Biochemist: The target is a Knr4/Smi1-like domain-containing protein from Planctomycetia, possibly a single domain of it.

Target sequence: MSDREDLYRRFVDRFHAGKRSRPAAEAQVETAEAALGVLWPESYRRFALDCGALYTPSLLDLIVERKSGYSDVQQFLTPRQSVTETRRSGLEPAGACLVWATDCMGNLFAFRDLPASPPRLSDAPVWLFDHEENETTVEAASFDAWLARFLDL

Starting minibinder: MKLSEKIGFLDRRQIRNVLTSMYLEITGSDDSDNFIDELEKKLTKEELVEFIIEVAEKHGLEIDLAGIYKVKKELKK

The two are predicted to dock like this:
Amino acid sequence: MSDREDLYRRFVDRFHAGKRSRPAAEAQVETAEAALGVLWPESYRRFALDCGALYTPSLLDLIVERKSGYSDVQQFLTPRQSVTETRRSGLEPAGACLVWATDCMGNLFAFRDLPASPPRLSDAPVWLFDHEENETTVEAASFDAWLARFLDL
Amino acid sequence: MKLSEKIGFLDRRQIRNVLTSMYLEITGSDDSDNFIDELEKKLTKEELVEFIIEVAEKHGLEIDLAGIYKVKKELKK
């Protein structure tokens, strides 16, 4: 198990709620990539294949309790859900993006500026789109760094 | 506060997130877009909340209320 795969398993084991995470099949990721015209960063592609969609509501309480200042994440999407939410997102000027998670307020976590053809990025910055405030911020320099910070709470 | 009141604080995007989560949990399928789109066309926000409550009770699901935290956070301003 690579360091990345260990990170993802530890995150899921600690924070999942409900019955289980739902790993995607490679074909499901490929279909979503084709539908959106982008290649997913290898970090998130691996997360989707090994862990997939999950629900993490406990993070909000922990973030508040620890006064961390982090934005929470509540729902990681399946590839199909990601296509739907990316298309519904209205992200601007966002071309070449992927929405892959939401927080408790319905704000969107996304990657932006993804390539349409090989090579895929190894990782990508985590953007948060606050629909109500019409704000877009960089939450972390990479998906792996973003995920790892929650394990330090 | 009653569950219906807590869900009532959620906006449409939050409600859709709950619907997608419930559909996946109950059916094991993420192919929910057509079903949810039709619900959203036919039902008001209040009716969607009632639907969520009925389905959750029927299937023994606990609805996550993290959206209530955002409401409480706004009230602290």

Structural biologist: Every structure and binding outcome here is a computed prediction, not an experimental measurement.

Biochemist: What does R13Q/D30T do to the binder?

Structural biologist: Arg13 is in helix 2 and Asp30 in a loop. The starting design, our parent, has no reliable placement on the target, so neither has known partners. This mutant, which neutralizes both, is a poorer predicted binder. Its placement is also uncertain, so contacts offer no explanation.

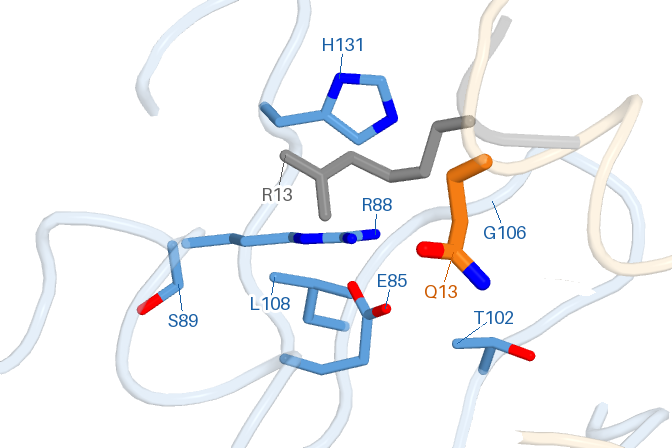
R13Q near target Glu85, Arg88 and His131, with the old side chain gray, the new one orange and target residues blue. Throughout, dashed lines are the polar contacts of just the one model drawn; the discussion ignores those that don't recur across predictions.

Biochemist: And D30Q/K70F?

Structural biologist: The loop acid becomes an amide, and Lys70 in helix 5, likewise without assignable contacts, becomes aromatic. The calculation disfavors the pair. No trustworthy pose emerges, and I can't separate their effects.

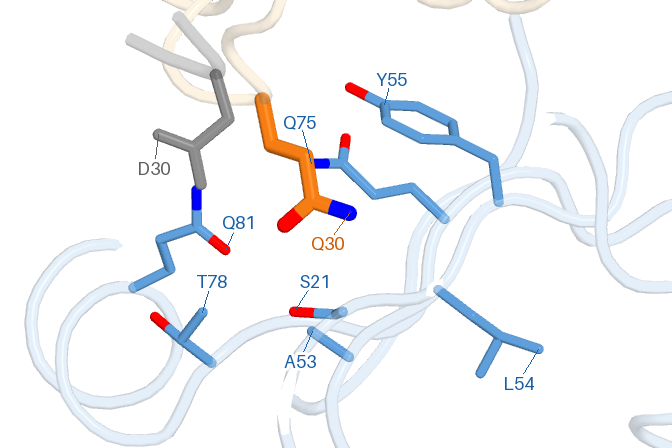
D30Q near target Tyr55, Thr78 and Gln81, with the old binder overlaid on the new pose.

Biochemist: What about smaller side chains, with D11S/L24A?

Structural biologist: Neither loop residue Asp11 nor Leu24 in helix 2 has a defined partner. The mutant is predicted to bind more weakly, and its docking is too uncertain to say why.

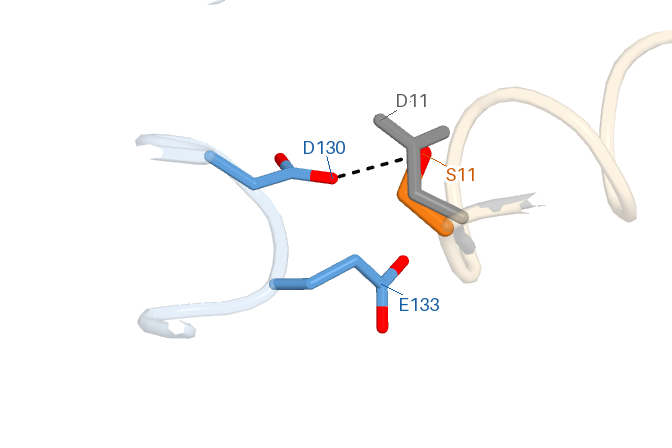
D11S near target Asp130 and Glu133, with the old binder overlaid on the new pose.

Biochemist: S21Q/E25Q puts two glutamines in helix 2. What happens?

Structural biologist: What Ser21 and Glu25 touch in the parent is unresolved. Predicted binding is essentially unchanged, and the glutamines find no dependable contacts. We keep the parent.

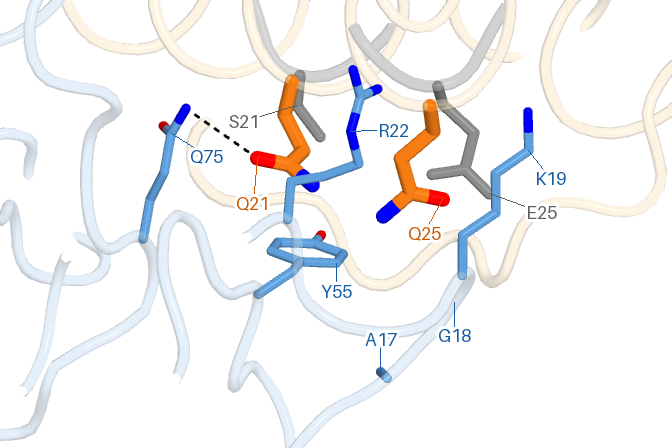
S21Q/E25Q near target Lys19, Arg22 and Tyr55.

Biochemist: How does R16E/D31Y fare?

Structural biologist: It reverses a charge in helix 2 and replaces a loop acid with an aromatic ring, both at sites without established contacts. The calculation disfavors it. With the pose still unsettled, the cause is unclear.

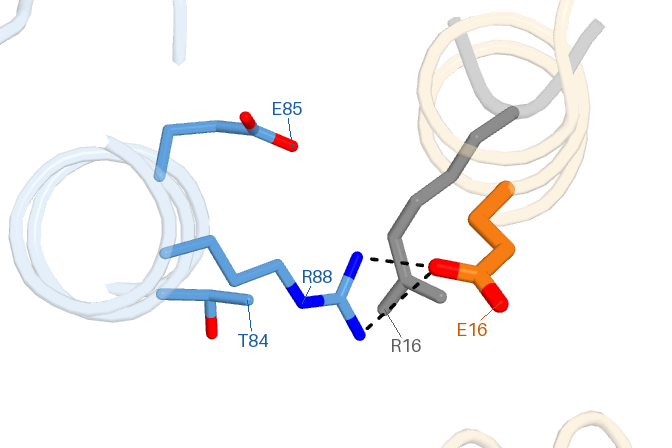
R16E near target Thr84, Glu85 and Arg88.

Biochemist: Suppose the glutamine at 13 comes with a shorter acid at 25, as R13Q/E25D?

Structural biologist: Both helix 2 sites lack known partners. The calculation rates this mutant about level with the parent, which stays. It gains no definite binding mode.

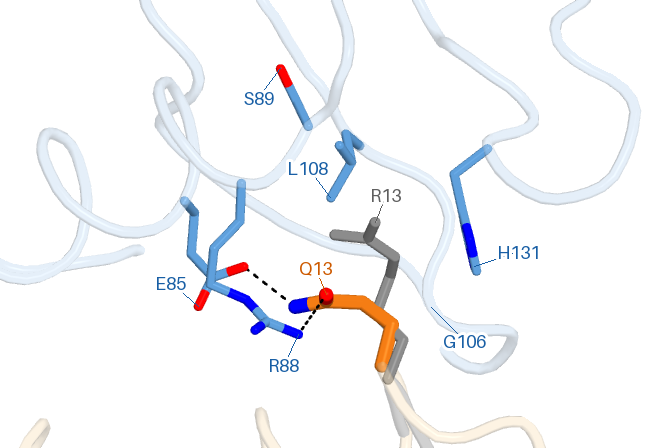
R13Q near target Arg88, Gly106 and His131.

Biochemist: What about L24W alone?

Structural biologist: Leu24, with no contacts I can trust, becomes a much larger hydrophobic residue. That makes a poorer predicted binder, still without a credible pose. Extra bulk here apparently doesn't anchor helix 2.

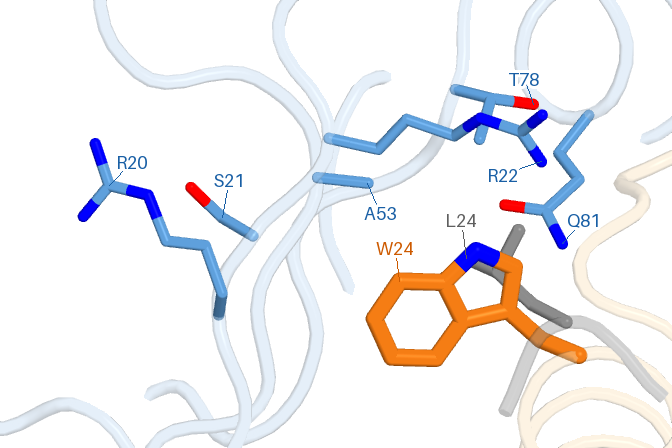
L24W near target Arg22, Thr78 and Gln81.

Biochemist: And D31P?

Structural biologist: Asp31 has no identifiable partner, and proline removes its charge while restricting the backbone. Binding is predicted to weaken. The loop may need its charge or its flexibility, but the placement is too doubtful to tell.

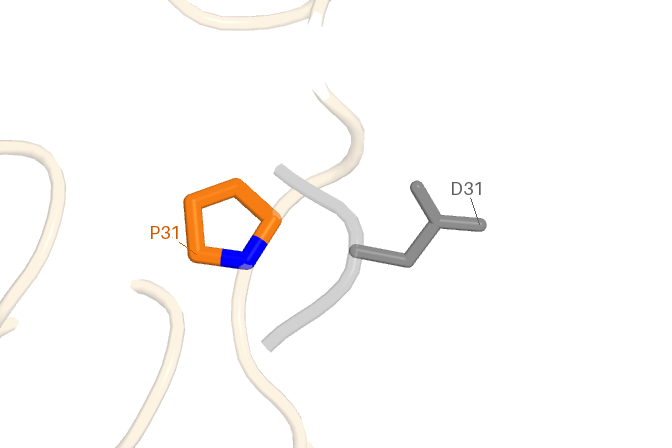
D31P, with the old binder overlaid on the new pose and no target residue close enough to draw.

Biochemist: What if two acids become hydrophobic, in D33Y/D64I?

Structural biologist: Asp33 is in helix 3 and Asp64 in a loop, and I can't assign contacts to either. The mutant is disfavored by the calculation. Its position remains ambiguous, so neither replacement can be singled out.

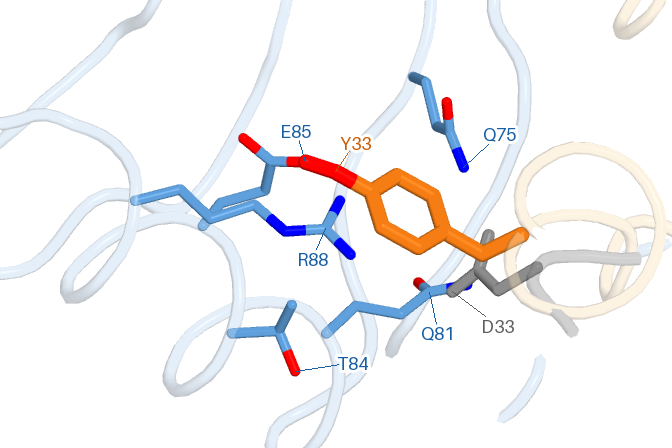
D33Y near target Gln81, Thr84 and Arg88, with the old binder overlaid on the new pose.

Biochemist: How about R16E/D33L?

Structural biologist: This combines the helix 2 charge reversal with leucine in helix 3, again where the parent's contacts are unknown. It is predicted to bind more weakly and has no reliable pose. Both mutants with Glu16 do worse, as do both lacking Asp33, but neither change appears alone.

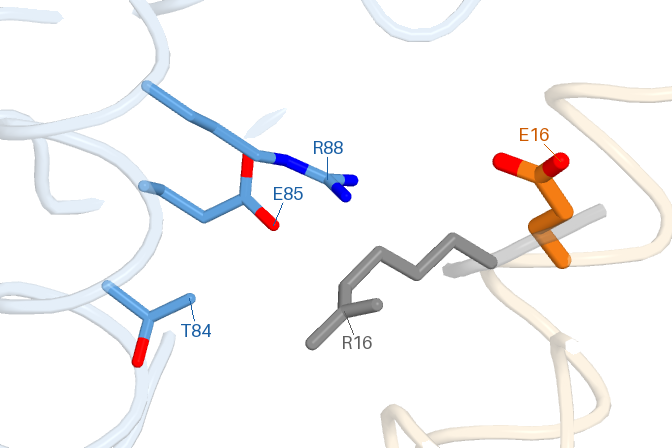
R16E near target Thr84, Glu85 and Arg88.

Biochemist: Does something as conservative as E40D matter?

Structural biologist: Glu40 in helix 3, whose partners are undetermined, keeps its charge and loses a methylene. The result is a poorer predicted binder. Reach could matter, though no dependable pose backs that inference.

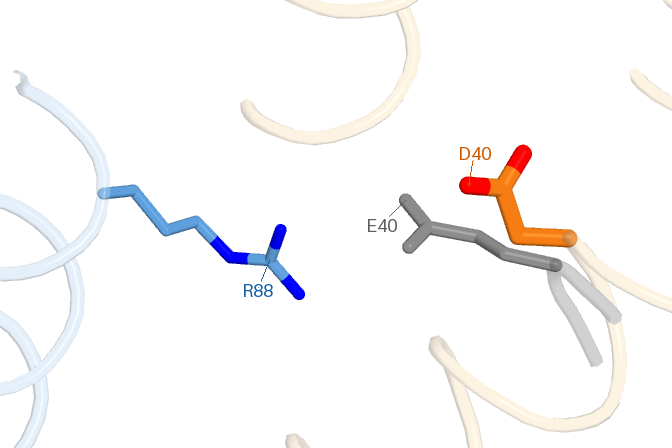
E40D near target Arg88.

Biochemist: What does L24D do?

Structural biologist: It puts a short acid in place of the helix 2 leucine, which has no assigned contacts. This mutant is predicted to bind far more tightly and becomes the parent. There is now a credible pose, with Asp24 forming a salt bridge to target Arg22. Charge pairing probably helps position the binder, something leucine, tryptophan and alanine cannot offer.

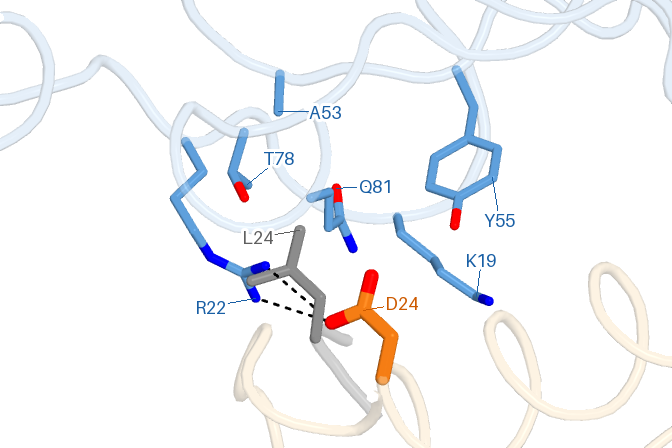
L24D near target Lys19, Arg22 and Tyr55.

Biochemist: On that parent, what about R13V/G67N?

Structural biologist: Binder Arg13 rests against target His131, while Gly67 in helix 5 only grazes target Leu60 and Cys104. The modelled interface improves greatly, and both replacements carry forward.

Val13 keeps the His131 contact and also nestles against target Gly106. Asn67 packs against Leu60 and Cys104, and hydrogen-bonds to target Gln74 and the backbone of Pro57. A compact hydrophobic group seems to suit the first site, while the amide fills space and supplies polar bonds that glycine lacks the side chain to make. I can't divide the credit.

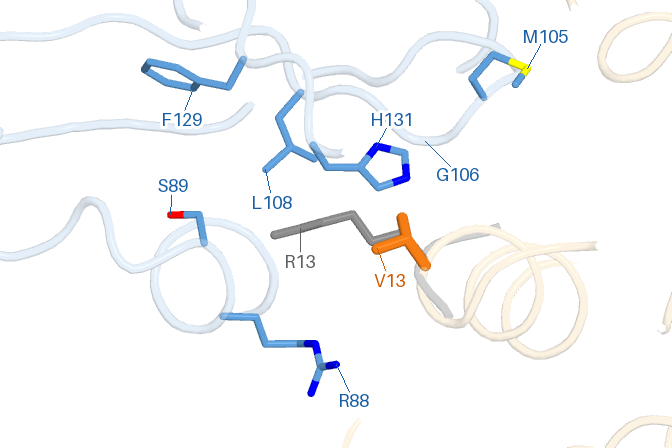
R13V near target Met105, Gly106 and His131.

Biochemist: How does N17Q/E74I compare?

Structural biologist: Binder Asn17 in helix 2 just brushes target Gly106, and binder Glu74 in helix 5 is at the fringe of target Val64. The calculation favors this mutant, making it the new parent.

Gln17 hydrogen-bonds to the Gly106 backbone. Ile74 still makes only glancing contact with Val64, and binder Lys72 loses its packing against target Met105. The longer amide's reach is a plausible reason for the gain, although removing the charge at 74 may contribute.

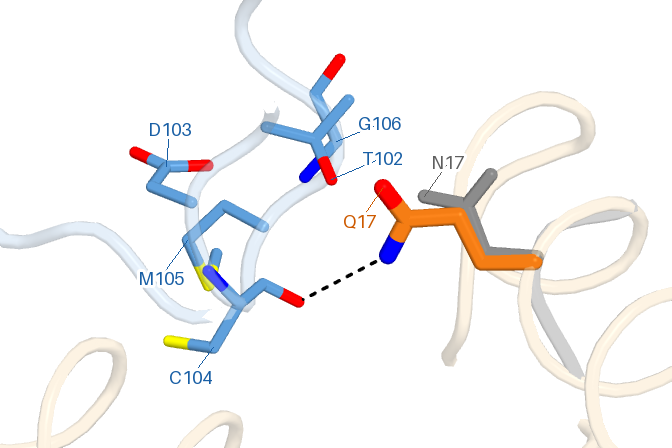
N17Q near target Thr102, Met105 and Gly106.

Biochemist: What about rings in helix 2, with V13F/Q17H?

Structural biologist: In the parent, Val13 lies against target Gly106 and His131, and Gln17 bonds to the Gly106 backbone. The modelled interface deteriorates sharply, so the parent stays.

Phe13 retains only His131. His17 lacks the backbone bond and merely skims target Gln75, Thr102 and Cys104. Hydrogen bonds also disappear from binder Asp11 to target His131, binder Gln14 to the target Met105 backbone, and the binder Ser21 backbone to target Lys19. Binder Ile74 packs more closely on target Val64, but evidently doesn't compensate. One or both rings probably keep helix 2 from seating properly.

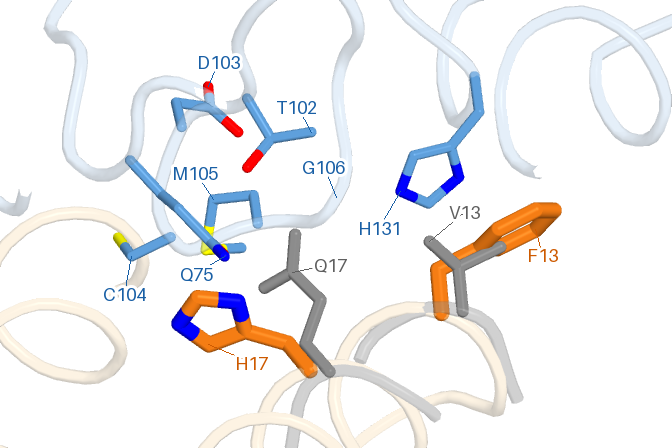
V13F/Q17H near target Thr102, Gly106 and His131.

Biochemist: And N67K/V71F, in helix 5?

Structural biologist: Asn67 bonds to target Pro57 and Gln74 while packing against Leu60 and Cys104. Val71 sits on target Leu60, Cys104 and Met105. This mutant is a much poorer predicted binder, and neither replacement is kept.

Lys67 loses the hydrogen bonds and scarcely reaches Pro57 and Leu60. Phe71 keeps valine's partners, but binder Lys70 comes off Leu60. Binder Gln17 gains hydrogen bonds to target Thr102 and the Asp103 backbone, and binder Asp33 gains one to target Thr84. Losing the asparagine's network likely outweighs these gains, though crowding by phenylalanine could also be responsible.

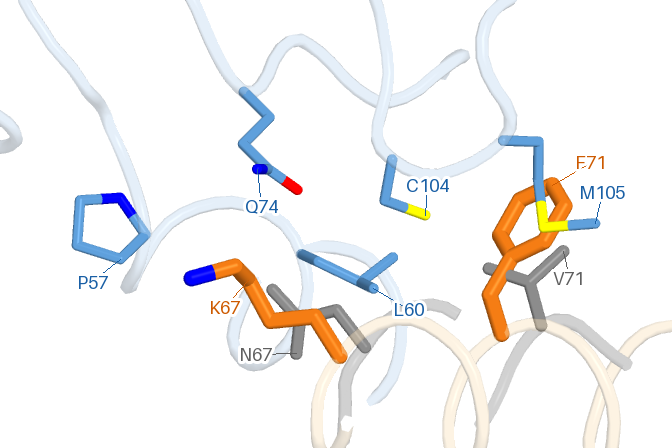
N67K/V71F near target Pro57, Leu60, Gln74 and Cys104.

Biochemist: Which design is best overall?

Structural biologist: The one carrying R13V/N17Q/L24D/G67N/E74I. It is a far better predicted binder than the start, with a confidently modelled interface.

Its sequence: MKLSEKIGFLDRVQIRQVLTSMYDEITGSDDSDNFIDELEKKLTKEELVEFIIEVAEKHGLEIDLANIYKVKKILKK

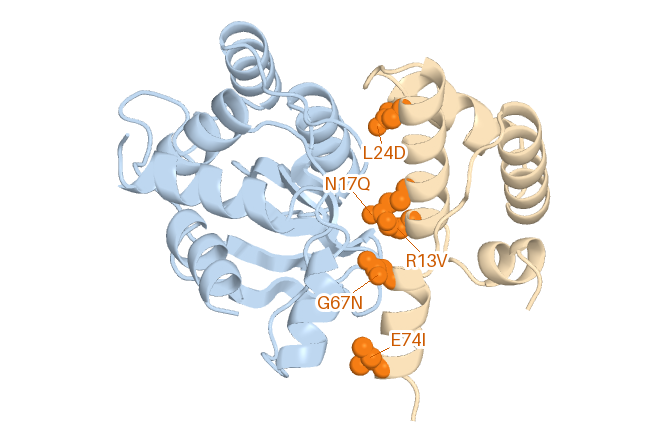
The final complex, with the target pale blue, the binder pale orange and side chains that differ from the start as orange spheres.

Biochemist: So what does this target want from a binder?

Structural biologist: The predictions favor compact packing surrounded by hydrogen bonds. Binder Ile68 and Val71 cover target Cys104 and Met105, with Val71 also on Leu60. Beside them, a short amide at 67 bonds to target Pro57 and Gln74, and binder Lys70 pairs with target Asp61.

In helix 2, they favor a small hydrophobic residue at 13 and glutamines at 14 and 17, which reach the target backbone at Met105 and Gly106. Binder Asp11 and Ser21 add hydrogen bonds to target His131 and Lys19, respectively.

Acids suit the target's arginines. Binder Asp33 pairs with Arg80, and Asp37 and Glu40 pair with Arg88, which may explain the poorer predictions when 33 turns hydrophobic or 40 is shortened. Aspartate is favored at 24 too, although its bridge to target Arg22 is not evident in the final model, where that arginine bonds to the backbone of binder Gly28.

Like charges remain close between binder Arg16 and target Arg88, and between binder Asp11 and target Glu132, yet the mutants altering those positions, all paired replacements made before a pose emerged, are disfavored. The predictions also argue against tryptophan at 24, proline at 31, rings at 13 and 17 together, and lysine at 67 combined with phenylalanine at 71.